Interviewer: What surface does this two-helix minibinder cover on its target, the TIGR04540 family protein from Streptococcus?

The target sequence is: MSSIFDKYEYVAYPATVLTLTSELRVIIDDYREGKLDNREIEEIILFYANNNKEKLFDEDELNITVQRKLGKQRLNVLRNILKNNQK

The starting binder is: SLERLERRLKRKKRVLRAMKEFYVEVIEENKEDEEEAEETGDWEEFKAKKAEAEGELEEIESLIEELKDEIKYLKREIREAKREEEREEHHHN

Backbone model:
Amino acid sequence: MSSIFDKYEYVAYPATVLTLTSELRVIIDDYREGKLDNREIEEIILFYANNNKEKLFDEDELNITVQRKLGKQRLNVLRNILKNNQK
Amino acid sequence: SLERLERRLKRKKRVLRAMKEFYVEVIEENKEDEEEAEETGDWEEFKAKKAEAEGELEEIESLIEELKDEIKYLKREIREAKREEEREEHHHN
Repeated sequence: MSSIFDKYEYVAYPATVLTLTSELRVIIDDYREGKLDNREIEEIILFYANNNKEKLFDEDELNITVQRKLGKQRLNVLRNILKNNQK
Repeated sequence: SLERLERRLKRKKRVLRAMKEFYVEVIEENKEDEEEAEETGDWEEFKAKKAEAEGELEEIESLIEELKDEIKYLKREIREAKREEEREEHHHN
């Protein structure tokens, strides 16, 4: 019960942009299937944004590899979460 | 524990599937880039995109092989954990 990443066996610190993106695909698919609630996916996405920002972002934009590999529907989920938590 | 190992295996299989999908998507994107080059006549841009795609496929192939090895290891660990669990159920001495 130490962290949400331990609970679901997600990788908190993916080594590369590709491995980060594969985790994001799995995580967002779990959310869309109802296996994660809104609070849980928000916690995970914000963790990646704060602790893996050099892989998730290129300067102030989402990394182009993340954008291309997630696909439109998953990317919309990611962007909505990031936008709603821009403080 | 056996439960945690099985969760790890299930997750690794899902990550492997995602990586295999990335491979296919790079191939499909390169086909679309070629079709665009046919329409615009810009074959130099396509050559650059193809070189990038080839490098990305190499990286994805390497990650797929790593994931396959991790899955094989986890399957072995799970088999041993199940054998140990069965021995403990049948023994009190």

Designer: It lies across a target helix bearing L18, T19, T21, S22, R25 and V26. To one side are the target's acidic E9 and E23, and to the other its basic R68 and K69. The binder's first helix supplies most of the contacts, while its second reaches target L18, T19 and K69. All structures and outcomes here are computed, not measured, with each effect drawn from comparing scores of predicted interfaces.

Interviewer: What does R7→E do in the binder's first helix?

Designer: The predicted effect is neutral, so the starting design stays. The arginine only grazes target K7 and E9, and the glutamate just brushes E9. Contact this faint may be why reversing the charge matters so little.

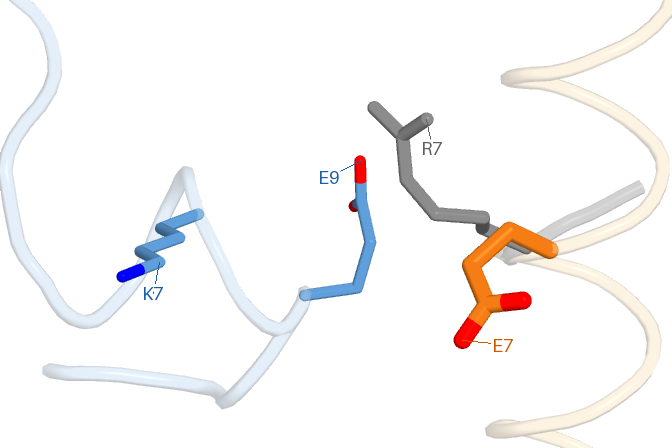
R7→E beside target K7 and E9, with the old side chain gray, the new one orange and target residues blue. The close-ups each come from a single predicted structure, whose polar contacts are dashed; the text counts only contacts that most of the models share.

Interviewer: And M19→E, further along that helix?

Designer: It scores far below the start and is dropped. The methionine sits lightly against target L18 and S22, whereas with glutamate the binder has no reliable predicted placement. One plausible reason is the cost of burying a charge beside the hydrophobic L18.

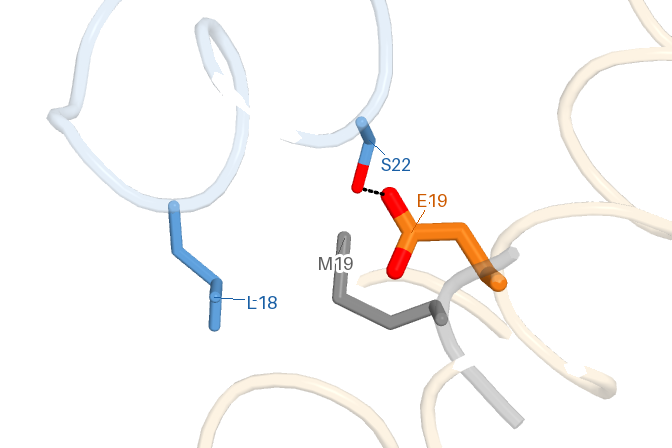
M19→E with target L18 and S22.

Interviewer: How about E38→K, also in the first helix?

Designer: It scores level with the start and is not kept. Neither side chain holds a contact with the target, which probably explains the indifference to charge.

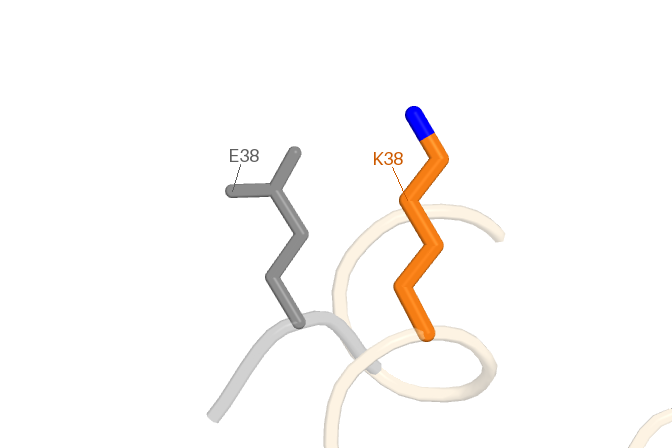
E38→K, with no target residue near enough to draw.

Interviewer: What happens with E56→R in the second helix?

Designer: The predicted effect is strongly negative, so the glutamate stays. It forms a salt bridge with target K69, and the arginine variant yields no dependable pose. The mutation likely turns attraction into repulsion beside a basic patch.

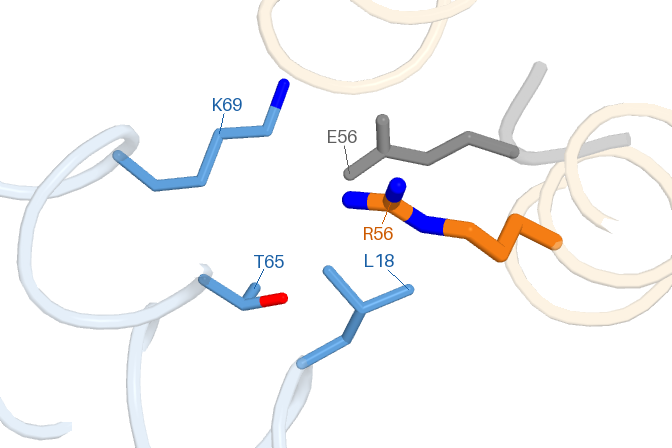
E56→R with target L18, T65 and K69.

Interviewer: What about A18→V in the first helix?

Designer: It is superior by the score and becomes the best design so far. Alanine rests against target S22, while valine reaches R25 as well, suggesting that its extra methyl groups fill spare room. The gain comes even though binder R4 stops packing against target E9, and binder R14 against target V26.

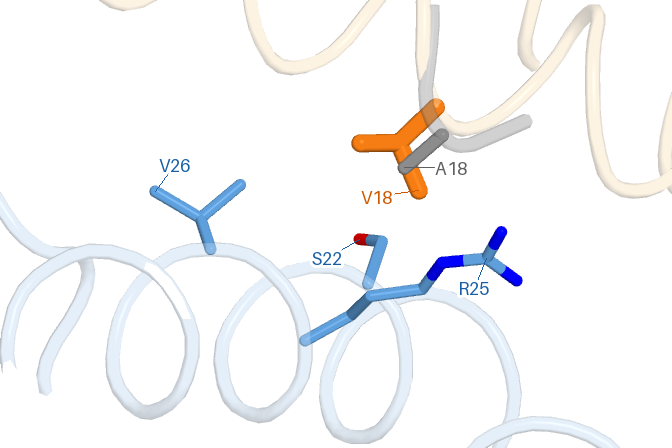
A18→V with target S22, R25 and V26.

Interviewer: With that valine in place, how does F22→I fare, a turn along?

Designer: It scores below the best design so far and is discarded. Phenylalanine spreads over target L18, T21, S22, R25 and K69, but isoleucine retains only R25 and K69. Binder L63 also loses target L18, although binder I60 picks it up and binder E59 gains a hydrogen bond to target T16. The smaller side chain seems unable to replace the broad ring.

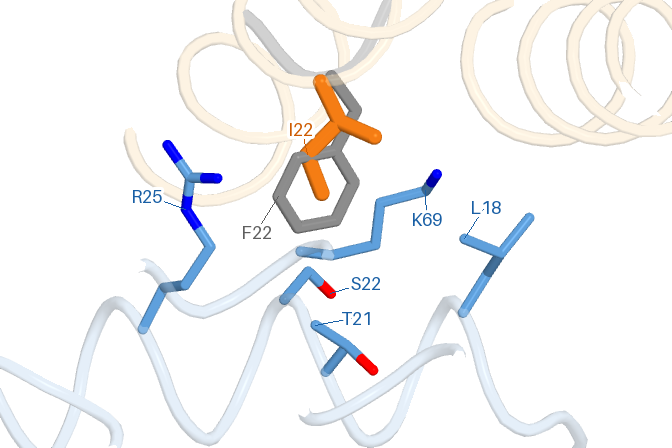
F22→I with target L18, T21, S22, R25 and K69.

Interviewer: And E29→P in the same helix?

Designer: The predicted effect is negative, and the glutamate remains. Its salt bridge to target R68 disappears, and proline makes no lasting contact, though binder E59 gains a hydrogen bond to target T16. Proline also lacks the backbone hydrogen that helices rely on, so the lost charge pair, a disturbed helix or both could be responsible.

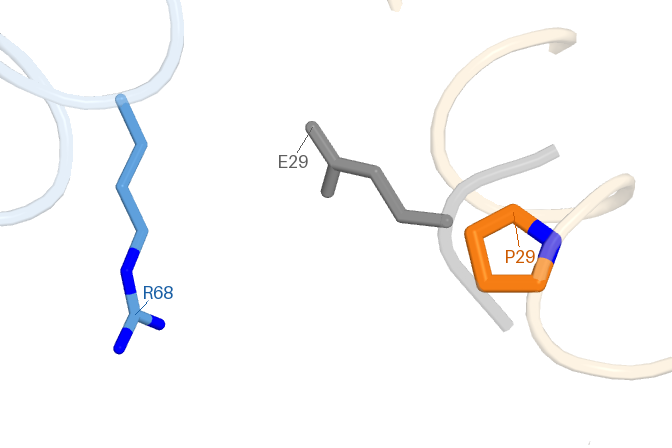
E29→P with target R68.

Interviewer: What comes of R7→I?

Designer: The score is essentially unchanged, so arginine stays. In the best design so far, binder R7 forms a salt bridge with target E9. Isoleucine leans against that residue instead, apparently an even trade.

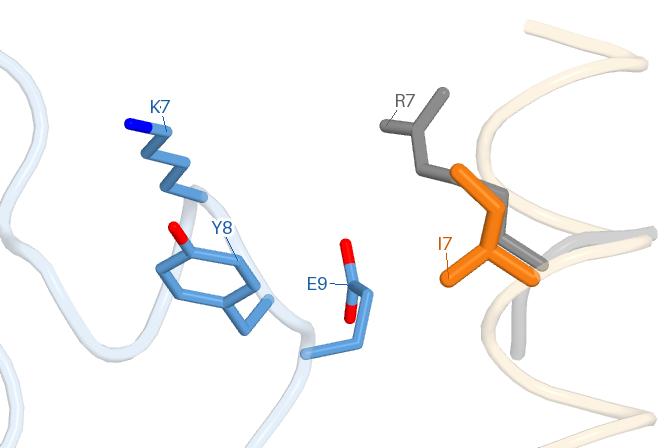
R7→I with target K7, Y8 and E9.

Interviewer: And R7→Q?

Designer: It scores about the same and is not adopted. Glutamine gives up the salt bridge, lies against target E9 and hydrogen-bonds to the backbone of target K7. With charged, polar and hydrophobic residues all faring alike, this position looks permissive.

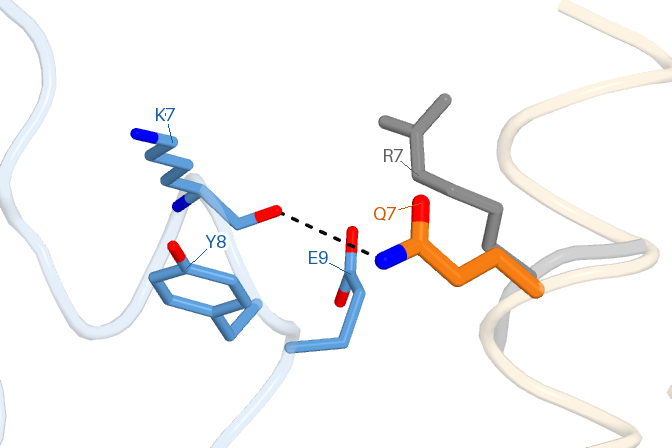
R7→Q with target K7, Y8 and E9.

Interviewer: What does V26→T do in the binder's first helix?

Designer: The predicted effect is positive, and it is carried forward with A18→V. Valine only skims target K69, whereas threonine hydrogen-bonds to it, and binder F22 gains a backbone hydrogen bond to K69 too. Threonine is close to valine in shape but swaps a methyl for a hydroxyl, which seems to suit this polar neighbour.

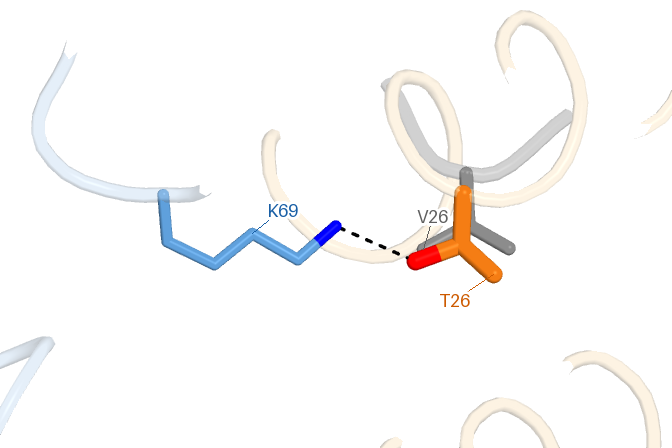
V26→T with target K69.

Interviewer: How does R11→I turn out, earlier in that helix?

Designer: It scores above the best design so far and is kept. Arginine hydrogen-bonds to the backbone of target E9 and forms a salt bridge with target E23, while isoleucine simply nestles against E9.

The surroundings rearrange, with binder R14 taking over the old roles of R11. Binder R7 now lies against target E9 and hydrogen-bonds to the backbones of target F5 and Y8. R14 loses its salt bridge with target D30 but escapes the like charge of target K35, and binder V18 loses contact with target R25. The benefit may come from this wider resettling more than from the isoleucine's own contact.

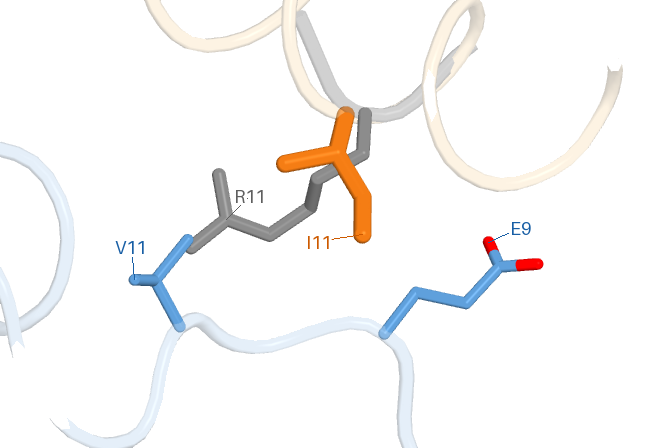
R11→I with target E9 and V11, the old binder laid onto the new pose.

Interviewer: What about E58→A in the second helix?

Designer: It is neither superior nor inferior by the score, and is left out. Neither glutamate nor alanine engages the target steadily, so trimming the side chain appears to cost the interface nothing.

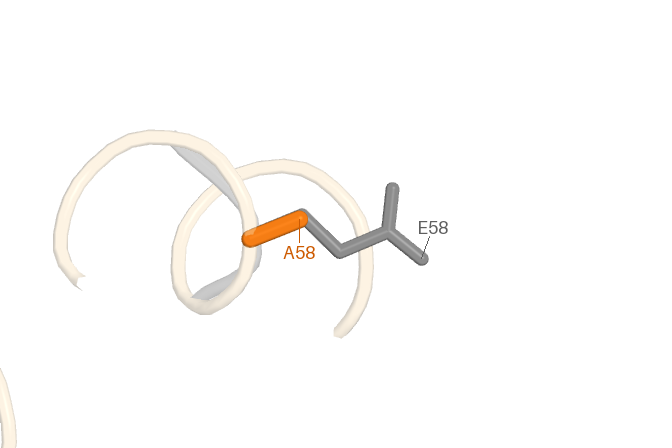
E58→A, with no target residue close enough to show.

Interviewer: And R8→D in the first helix?

Designer: The predicted effect is negligible, so arginine remains. Binder R8 pairs with target E9 in the starting design, but that salt bridge is already absent from the best design so far. Aspartate finds no partner either, so there is presumably little to lose.

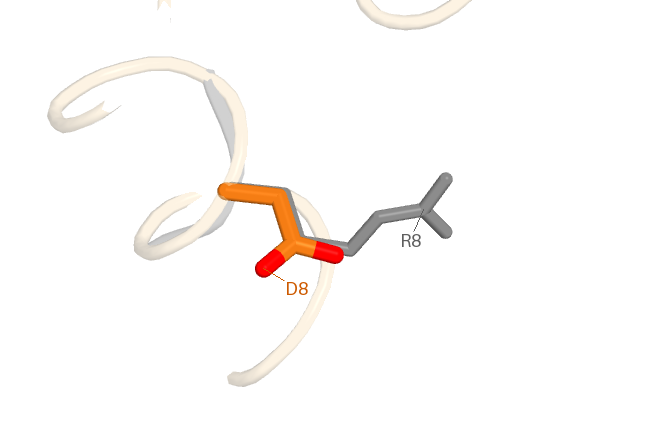
R8→D, with no target residue within drawing range.

Interviewer: How does the trial of F22→L go?

Designer: Leucine is inferior by the score, and phenylalanine stays. Like isoleucine, it holds target R25 and K69 but loses L18, T21 and S22. The backbone hydrogen bond to K69 goes too, while binder E52 gains a salt bridge with target R68. Since both aliphatic replacements fall short, the ring's size and flat shape probably matter beyond hydrophobicity alone.

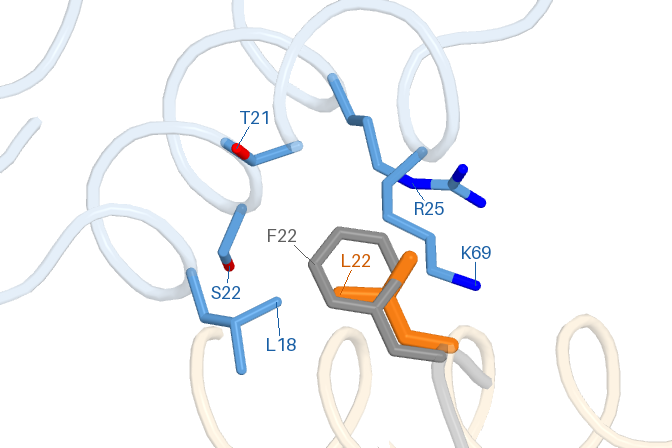
F22→L with target L18, T21, S22, R25 and K69.

Interviewer: What does S1→N change?

Designer: It scores on a par with the best design so far and is not retained. This residue sits in a loop at the binder's tip, where neither serine nor asparagine keeps hold of the target.

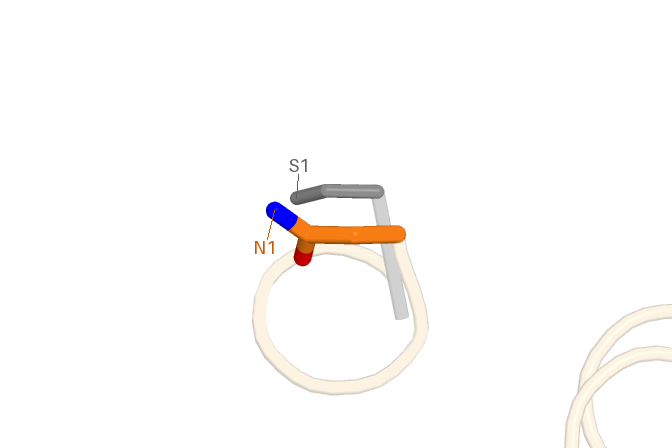
S1→N, with no target residue near enough to appear.

Interviewer: And E84→R in the second helix?

Designer: The predicted effect is neutral, leaving glutamate in place. Neither residue makes a persistent target contact, so the charge here seems unimportant to the interface.

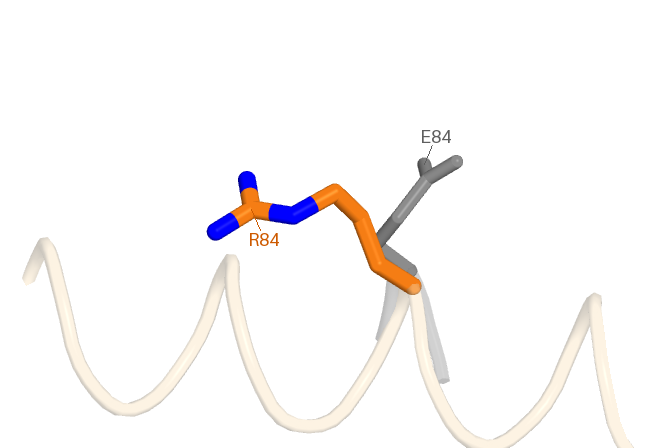
E84→R, with no target residue close enough to draw.

Interviewer: What happens with E59→Y in that helix?

Designer: It scores below the best design so far and is set aside. Glutamate and tyrosine both rest against target L18, but with tyrosine, binder L63 loses its contact with target T19. The bulky ring may nudge the second helix away while gaining no new partner.

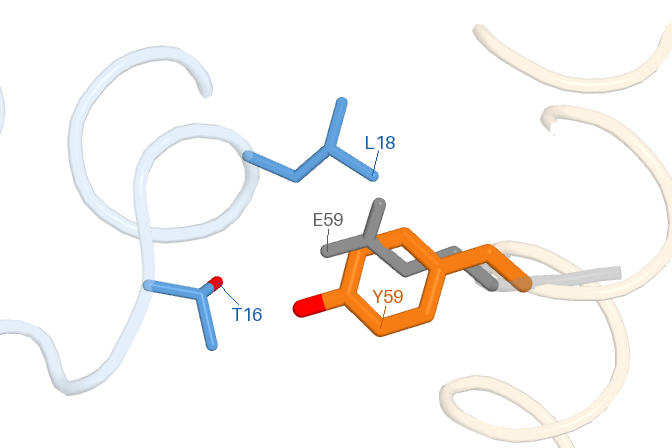
E59→Y with target T16 and L18.

Interviewer: Which design is best overall?

Designer: The one carrying A18→V/V26→T/R11→I. It scores far above the start, and its interface is predicted with confidence.

Its sequence is: SLERLERRLKIKKRVLRVMKEFYVETIEENKEDEEEAEETGDWEEFKAKKAEAEGELEEIESLIEELKDEIKYLKREIREAKREEEREEHHHN

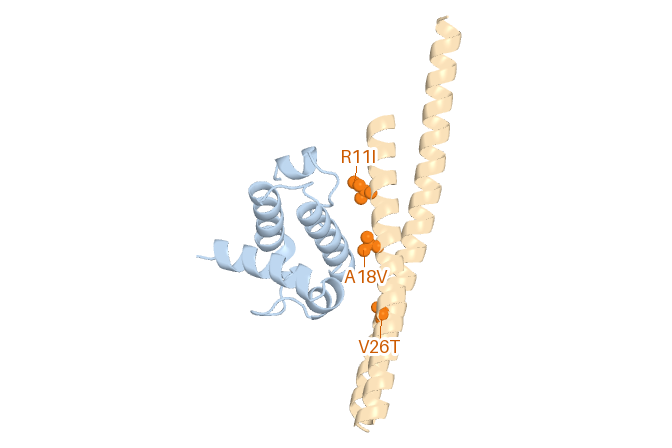
The whole final complex, with the target pale blue, the binder pale orange and side chains that differ from the start as orange spheres.

Interviewer: So what does this target want from a binder?

Designer: The predictions favor a hydrophobic centre over target L18, T19, T21 and S22. On the binder, that means phenylalanine at 22, valine rather than alanine at 18, and methionine at 19, supported by I60 and L63. Around it, they favor acidic and polar partners for the target's basic residues. Binder E56 pairs with target R68 and K69, while binder E29 and the small, polar T26 engage K69. Binder E21 and E25 pair with target R25, though no trial tests them.

Near target E9, the predictions prefer isoleucine to arginine at binder position 11, with binder R7, K10 and R14 supplying the polar contacts. Position 7 tolerates varied side chains, at least before R11→I, and positions 1, 8, 38, 58 and 84 are indifferent to the mutations tried.

The clearest things to avoid in the binder are a negative charge at 19 and a positive one at 56. The predictions also disfavor smaller aliphatic residues at 22, proline at 29 and a bulky tyrosine at 59.